The target is the Phage-Barnase-EndoU-ColicinE5/D-RelE like nuclease 2 domain-containing protein from Cyanophyceae.

Target sequence: MTTAATFYCPHLNANITLSRSRAQHIIEQHPHTWPDFRTEIAATLANPDRIFPSKSDPEAQQFVKWFNTIRTGRYMIVIVVSQNDLDRHWIITAYTMRKLPKHKQYRT

Starting nanobody, numbered sequentially along the chain: EVQLVESGGGLVQAGGSLRLSCVASGITVSDSALAWYRQPPGNERDWVATIVDDYISYADSVKGRFTVSRDNAKNTLYLQMNSLEPEDTATYYCWDMEREIWGQGTLVTVSS

All the structures and outcomes described here come from model predictions, and none from experiment.

In our computational screen, Ser57→Thr in CDR2 is predicted to weaken binding. The serine hydrogen-bonds to the target's Glu59, whereas threonine gives up that bond and rests against the target's Gln83. Framework Trp47 also leaves Glu59, and new contacts nearby apparently fail to compensate. The starting nanobody remains the parent, the best design so far and the basis for the next.

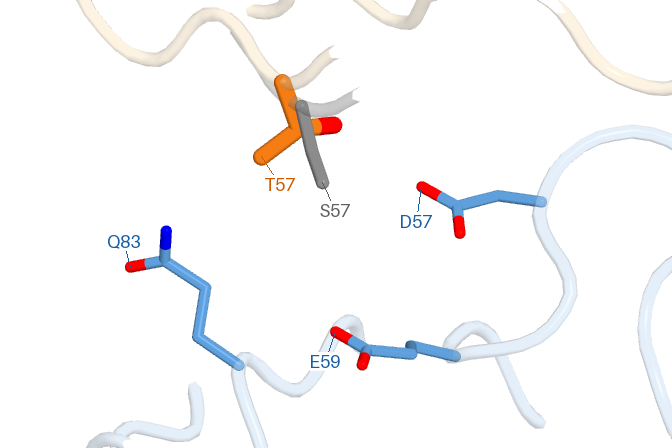
Ser57→Thr near the target's Asp57, Glu59 and Gln83, with the old side chain gray, the new one orange and target residues blue. Throughout, dashed lines are the polar contacts of just the one model drawn; some don't hold up in repeat predictions, and the text doesn't count them.

The binder bearing Ala33→Met in CDR1 is expected to engage the target more tightly than the parent does. Alanine only grazes the target's Ile92, while methionine reaches both Ile92 and Val81, hydrophobic residues on the target's strands. Better coverage of that patch probably explains the gain, although the binder's Met97 loses its own contact with Val81. This design becomes the parent.

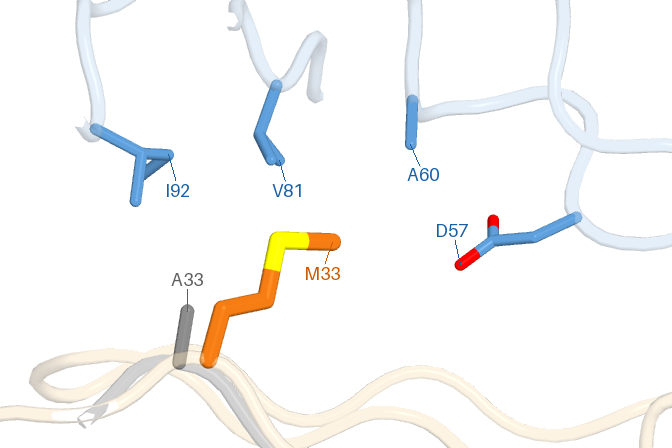
Ala33→Met beside the target's Ala60, Val81 and Ile92.

Per the model, Glu98→Asp/Glu100→Lys in CDR3 probably lowers affinity sharply. In the parent, Glu98 hydrogen-bonds to the target's His25, His30 and Thr93, and Glu100 forms a salt bridge with its Lys104. The variant has no reliable pose. Aspartate may be too short for the first set of partners, and lysine would put like charges together at the second, but we cannot apportion the blame.

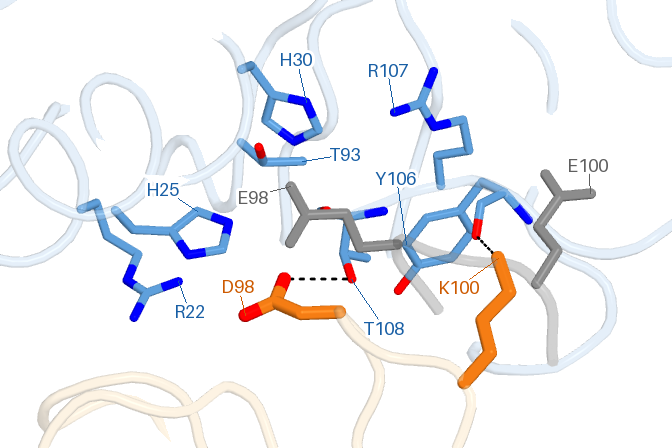
Glu98→Asp/Glu100→Lys with the target's Arg22, His25, His30 and Thr93.

With Glu98→Leu alone, the binder is predicted to bind far less avidly, and the model cannot place it with confidence. Leucine offers similar bulk but cannot hydrogen-bond to the target's two histidines and threonine. This pocket seems to need a polar partner.

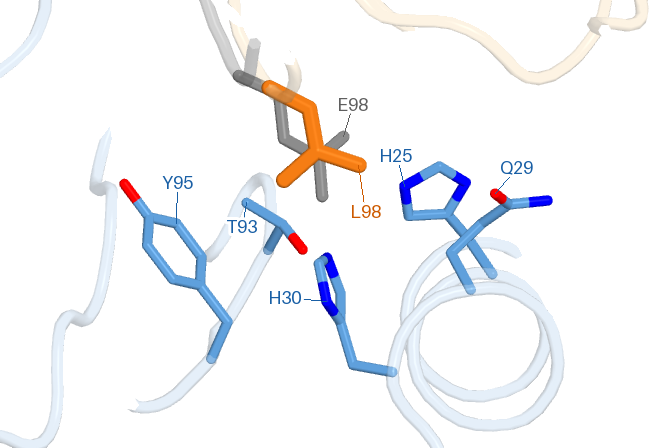
Glu98→Leu among the target's His25, Gln29, His30, Thr93 and Tyr95.

Should Tyr55→Asn be made in CDR2, predicted recognition of the target deteriorates severely. The tyrosine lies against the target's Val81, Gln83 and Trp90 and hydrogen-bonds to its Glu59. With asparagine no convincing complex emerges, plausibly because a short, polar side chain cannot cover that largely nonpolar surface.

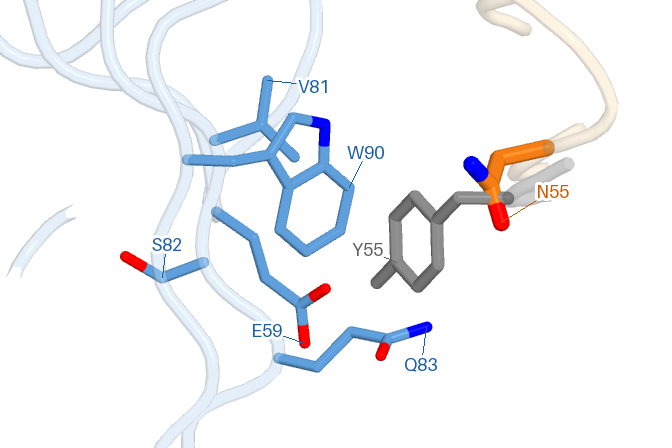
Tyr55→Asn near the target's Glu59, Val81, Gln83 and Trp90.

Ser32→Asp/Ser57→Trp is predicted to strengthen binding. In CDR1, position 32 merely trades a glancing contact with the target's Arg22 for one with its His25. Ser57 only brushes the target's Glu59 in this parent, whereas tryptophan packs against the target's Asp57, Glu59 and Val81 and hydrogen-bonds to Asp57. The contacts point toward the large indole, but the mutations are not tested separately. Both carry forward into the new parent.

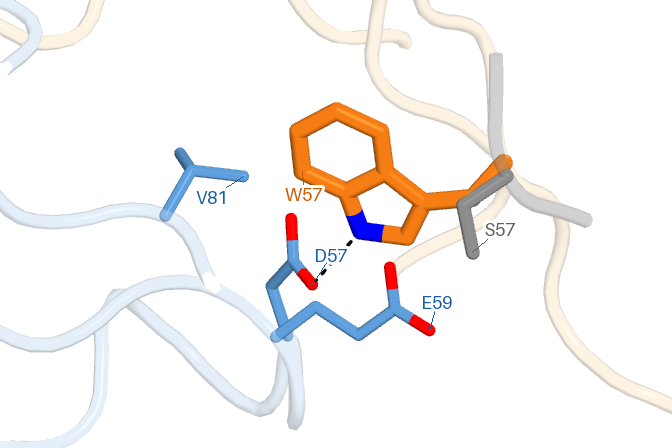
Ser57→Trp with the target's Asp57, Glu59 and Val81.

The design carrying Met33→Glu/Tyr55→His is modelled as binding much less tightly than the parent, and its pose is uncertain. Both original residues touch the target's Val81, with Met33 also on Ile92 and Tyr55 on Trp90. A charge and a smaller, more polar ring are probably poor partners for this hydrophobic stretch, and either could be responsible.

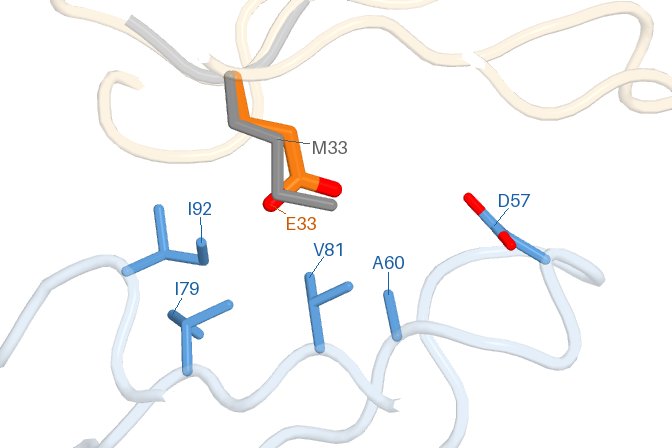
Met33→Glu, laid onto the parent's pose, near the target's Ile79, Val81 and Ile92.

According to the model, Asp53→Ser/Glu98→Gln probably costs a great deal of affinity. Serine cannot make the salt bridge from CDR2 Asp53 to the target's Arg22, and glutamine keeps the length of Glu98 but drops its charge. No dependable pose results. The pair suggests that negative charge matters opposite the target's helix, without saying which carboxylate matters more.

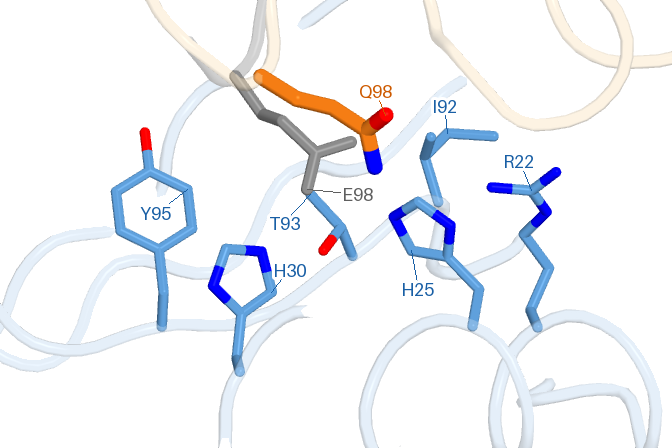
Glu98→Gln, laid onto the parent's pose, with the target's Arg22, His25, His30 and Thr93.

With Tyr55→Ala/Glu98→Ile, the binder may well bind far less avidly, the model predicts. Alanine removes the ring that covers the target's Val81 and Trp90, and isoleucine cannot hydrogen-bond to its His25, His30 or Thr93. Two anchors go at once, and the model finds no trustworthy arrangement.

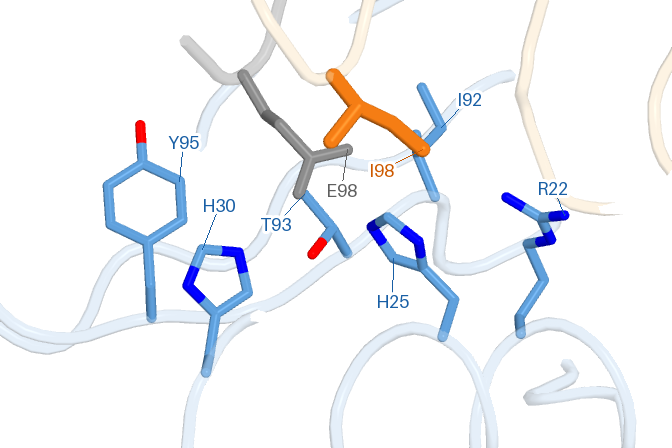
Glu98→Ile near the target's His25, His30, Ile92 and Thr93.

If Arg99→Tyr/Glu100→Pro is made, recognition is expected to deteriorate greatly. In the parent, Arg99 hydrogen-bonds to the target's Gln29 and Glu100 pairs with its Lys104. The variant cannot be placed reliably. Besides removing both side chains, the change introduces a proline that could distort this short CDR3.

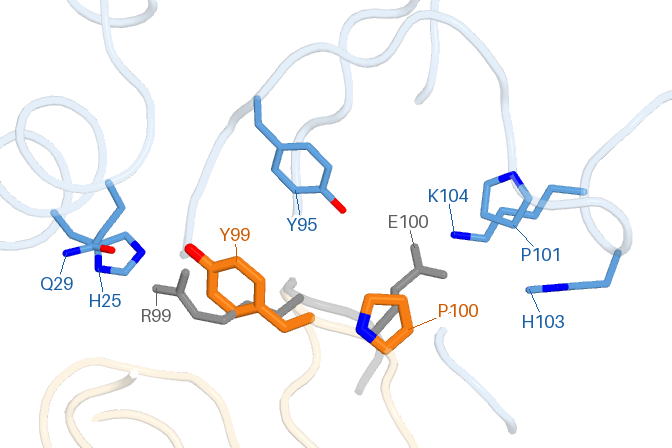
Arg99→Tyr/Glu100→Pro, laid onto the parent's pose, near the target's His25, Gln29, His103 and Lys104.

In the screen, Val52→Phe/Glu98→Gly is predicted to weaken binding drastically, leaving no well-defined complex. Val52 in CDR2 sits against the target's Ile92, where phenylalanine might be too large. Glycine, however, removes the whole Glu98 hydrogen-bond network, which could be enough by itself, so we learn little about position 52.

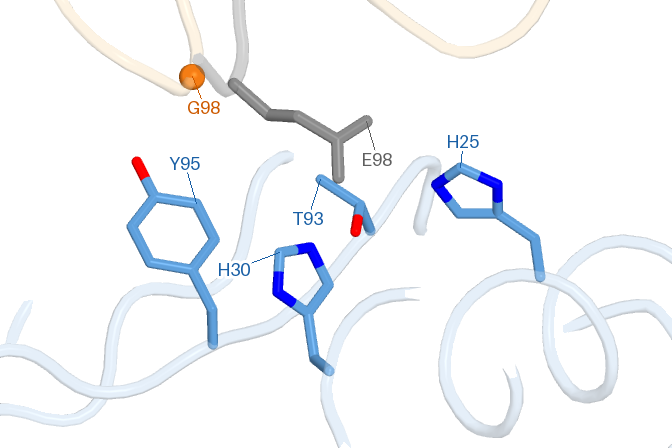
Glu98→Gly with the target's His25, His30, Thr93 and Tyr95.

The binder bearing the reversion Met33→Ala is expected to hold the target less tightly than the parent does. Alanine keeps the contact with the target's Ile92 but loses Val81, and the nanobody shifts. Its framework residues Tyr37 and Trp47 lose hydrogen bonds to the target's Lys55 backbone and Asp57, respectively. In the new pose, binder Asp53 bonds to the target's Ser21 and binder Tyr55 touches its Met1, apparently without making up the difference.

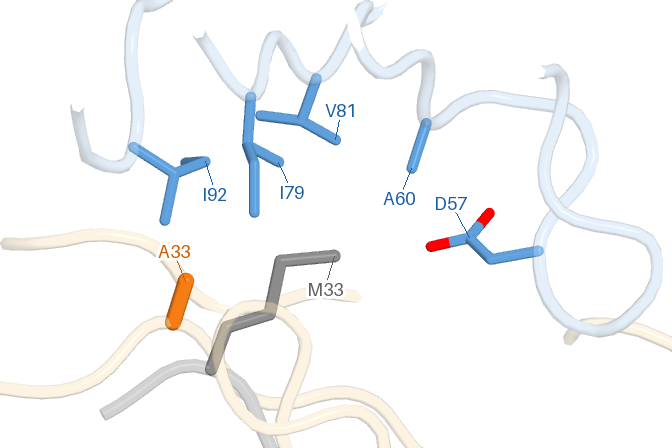
Met33→Ala near the target's Ile79, Val81 and Ile92.

Per the model, Met97→Ile/Glu98→Asp probably lowers affinity steeply. Met97 in CDR3 packs against the target's Ser54, Gln62 and Ile79, and a β-branched replacement may fit poorly there. Aspartate again shortens the reach toward the target's histidines. With no credible pose, the two effects cannot be separated.

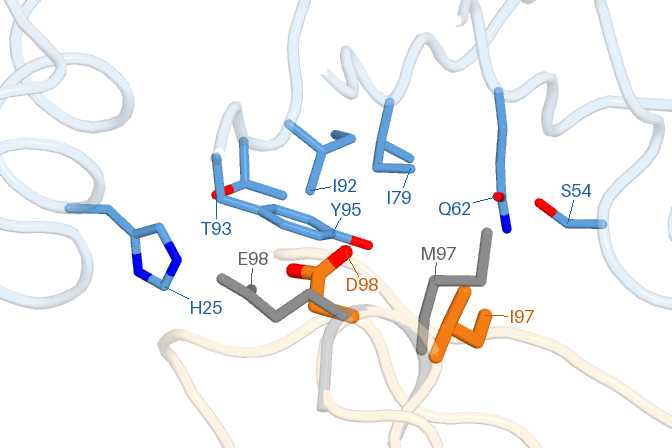
Met97→Ile/Glu98→Asp, laid onto the parent's pose, with the target's His25, Gln62, Ile79 and Thr93.

With Met97→Leu alone, the binder is predicted to bind much less avidly. Leucine retains the contact with the target's Ile79 but loses Ser54 and Gln62. The pose shifts, and the binder's Tyr37 and Trp47 lose their hydrogen bonds. Hydrophobicity alone seems insufficient here, and methionine's length and flexibility probably matter.

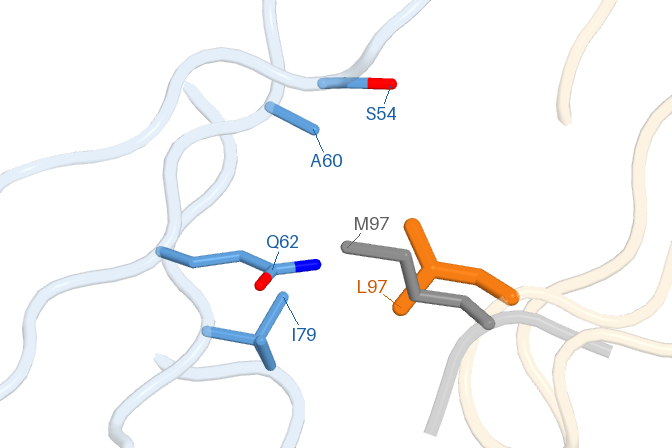
Met97→Leu among the target's Ser54, Ala60, Gln62 and Ile79.

Should Arg99→Asp be made, computed recognition falls off badly and the pose becomes unreliable. Arginine's one hydrogen bond, to the target's Gln29, hardly explains so large an effect. A third consecutive acidic residue between the binder's Glu98 and Glu100 might unsettle the loop, but that is conjecture.

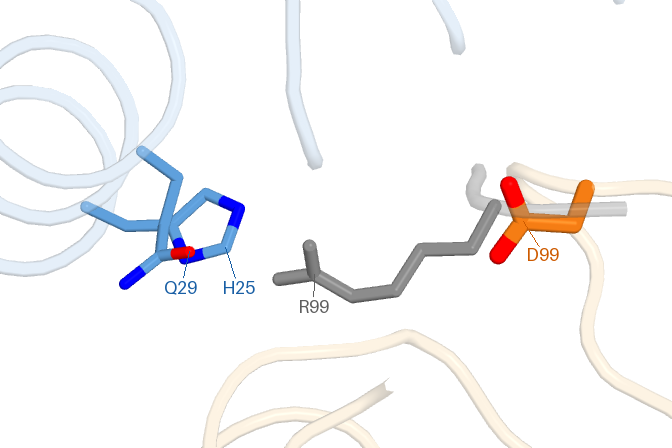
Arg99→Asp beside the target's His25 and Gln29.

In our screen, Met33→Ala/Tyr55→Met is predicted to strengthen binding. Ala33 again keeps only the target's Ile92. Met55 gives up the tyrosine's contacts with the target's Glu59, Val81 and Gln83, and packs against its Trp90 and Met1. The nanobody shifts, so that binder Tyr37 now hydrogen-bonds to Glu59 and binder Asp53 to the target's Ser21.

Because Met33→Ala alone is unfavorable in the same parent, Met55 makes the difference, at least alongside Ala33. A flexible hydrophobic side chain may suit the shifted pose better than a rigid ring. This design becomes the parent.

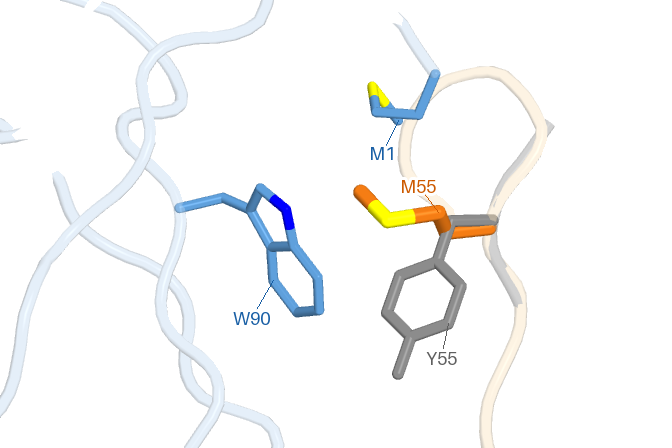
Tyr55→Met, with the old binder laid onto the new pose, beside the target's Met1 and Trp90.

The binder bearing Asp32→Ala is expected to engage the target more tightly than the parent does. Aspartate only skims the target's His25, and alanine makes no consistent contact, so the benefit looks indirect. Binder Asp31 regains its packing on His25, and binder Val52 now packs against the target's Arg22. Removing a charge with no partner may let CDR1 settle against the helix, and the mutation is kept.

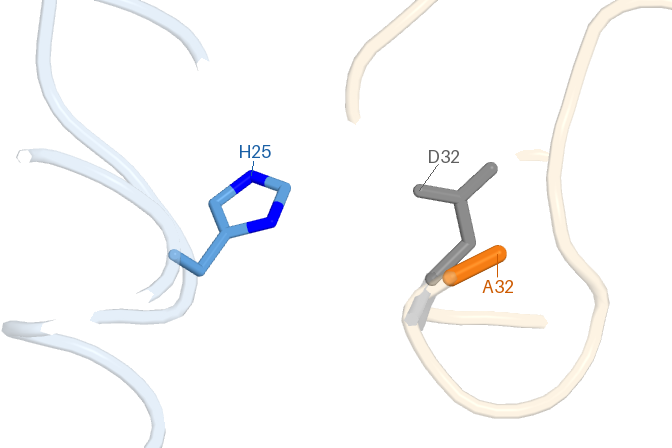
Asp32→Ala near the target's His25.

This last design is the best overall, with a confidently modelled interface and predicted binding far better than at the start. Its net changes are Ser32→Ala/Tyr55→Met/Ser57→Trp.

Final sequence: EVQLVESGGGLVQAGGSLRLSCVASGITVSDAALAWYRQPPGNERDWVATIVDDMIWYADSVKGRFTVSRDNAKNTLYLQMNSLEPEDTATYYCWDMEREIWGQGTLVTVSS

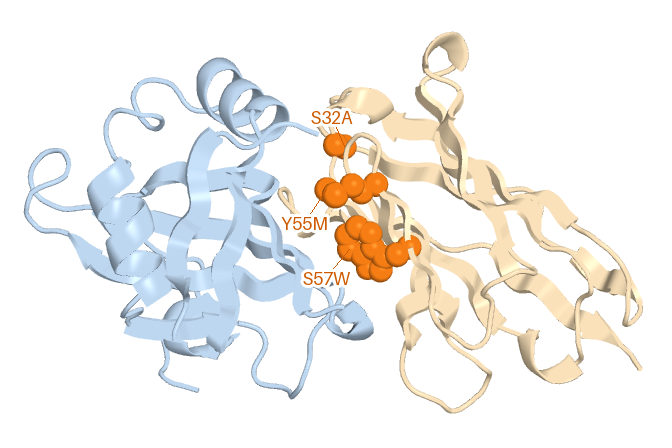
The whole final complex, with the target pale blue, the binder pale orange and the side chains that differ from the start as orange spheres.

The predictions favor a binder that brings carboxylates to the target's basic and polar residues. Binder Asp31 and Asp53 pair with Arg22, Glu100 pairs with Lys104, and Glu98 hydrogen-bonds to His25, His30 and Thr93. Every design that replaces Glu98 fares far worse, although only leucine is tried alone.

On the target's strands, the predictions favor well-fitted nonpolar side chains. In the final pose, binder Ala33, Val52 and Met97 cover Ile92, Met97 and Trp57 meet Val81, and Met55 lies on Trp90, while framework Tyr37 and Trp47 hold the neighboring Glu59. Positions 33 and 55 are best chosen together, since methionine is preferred at 33 alongside Tyr55, yet Ala33 with Met55 does better still.

In the binder, the predictions argue against short polar residues at 55, leucine at 97 and aspartate at 99, and they prefer alanine to aspartate at 32. Negative charge appears useful where the target offers it a partner, and is best avoided elsewhere.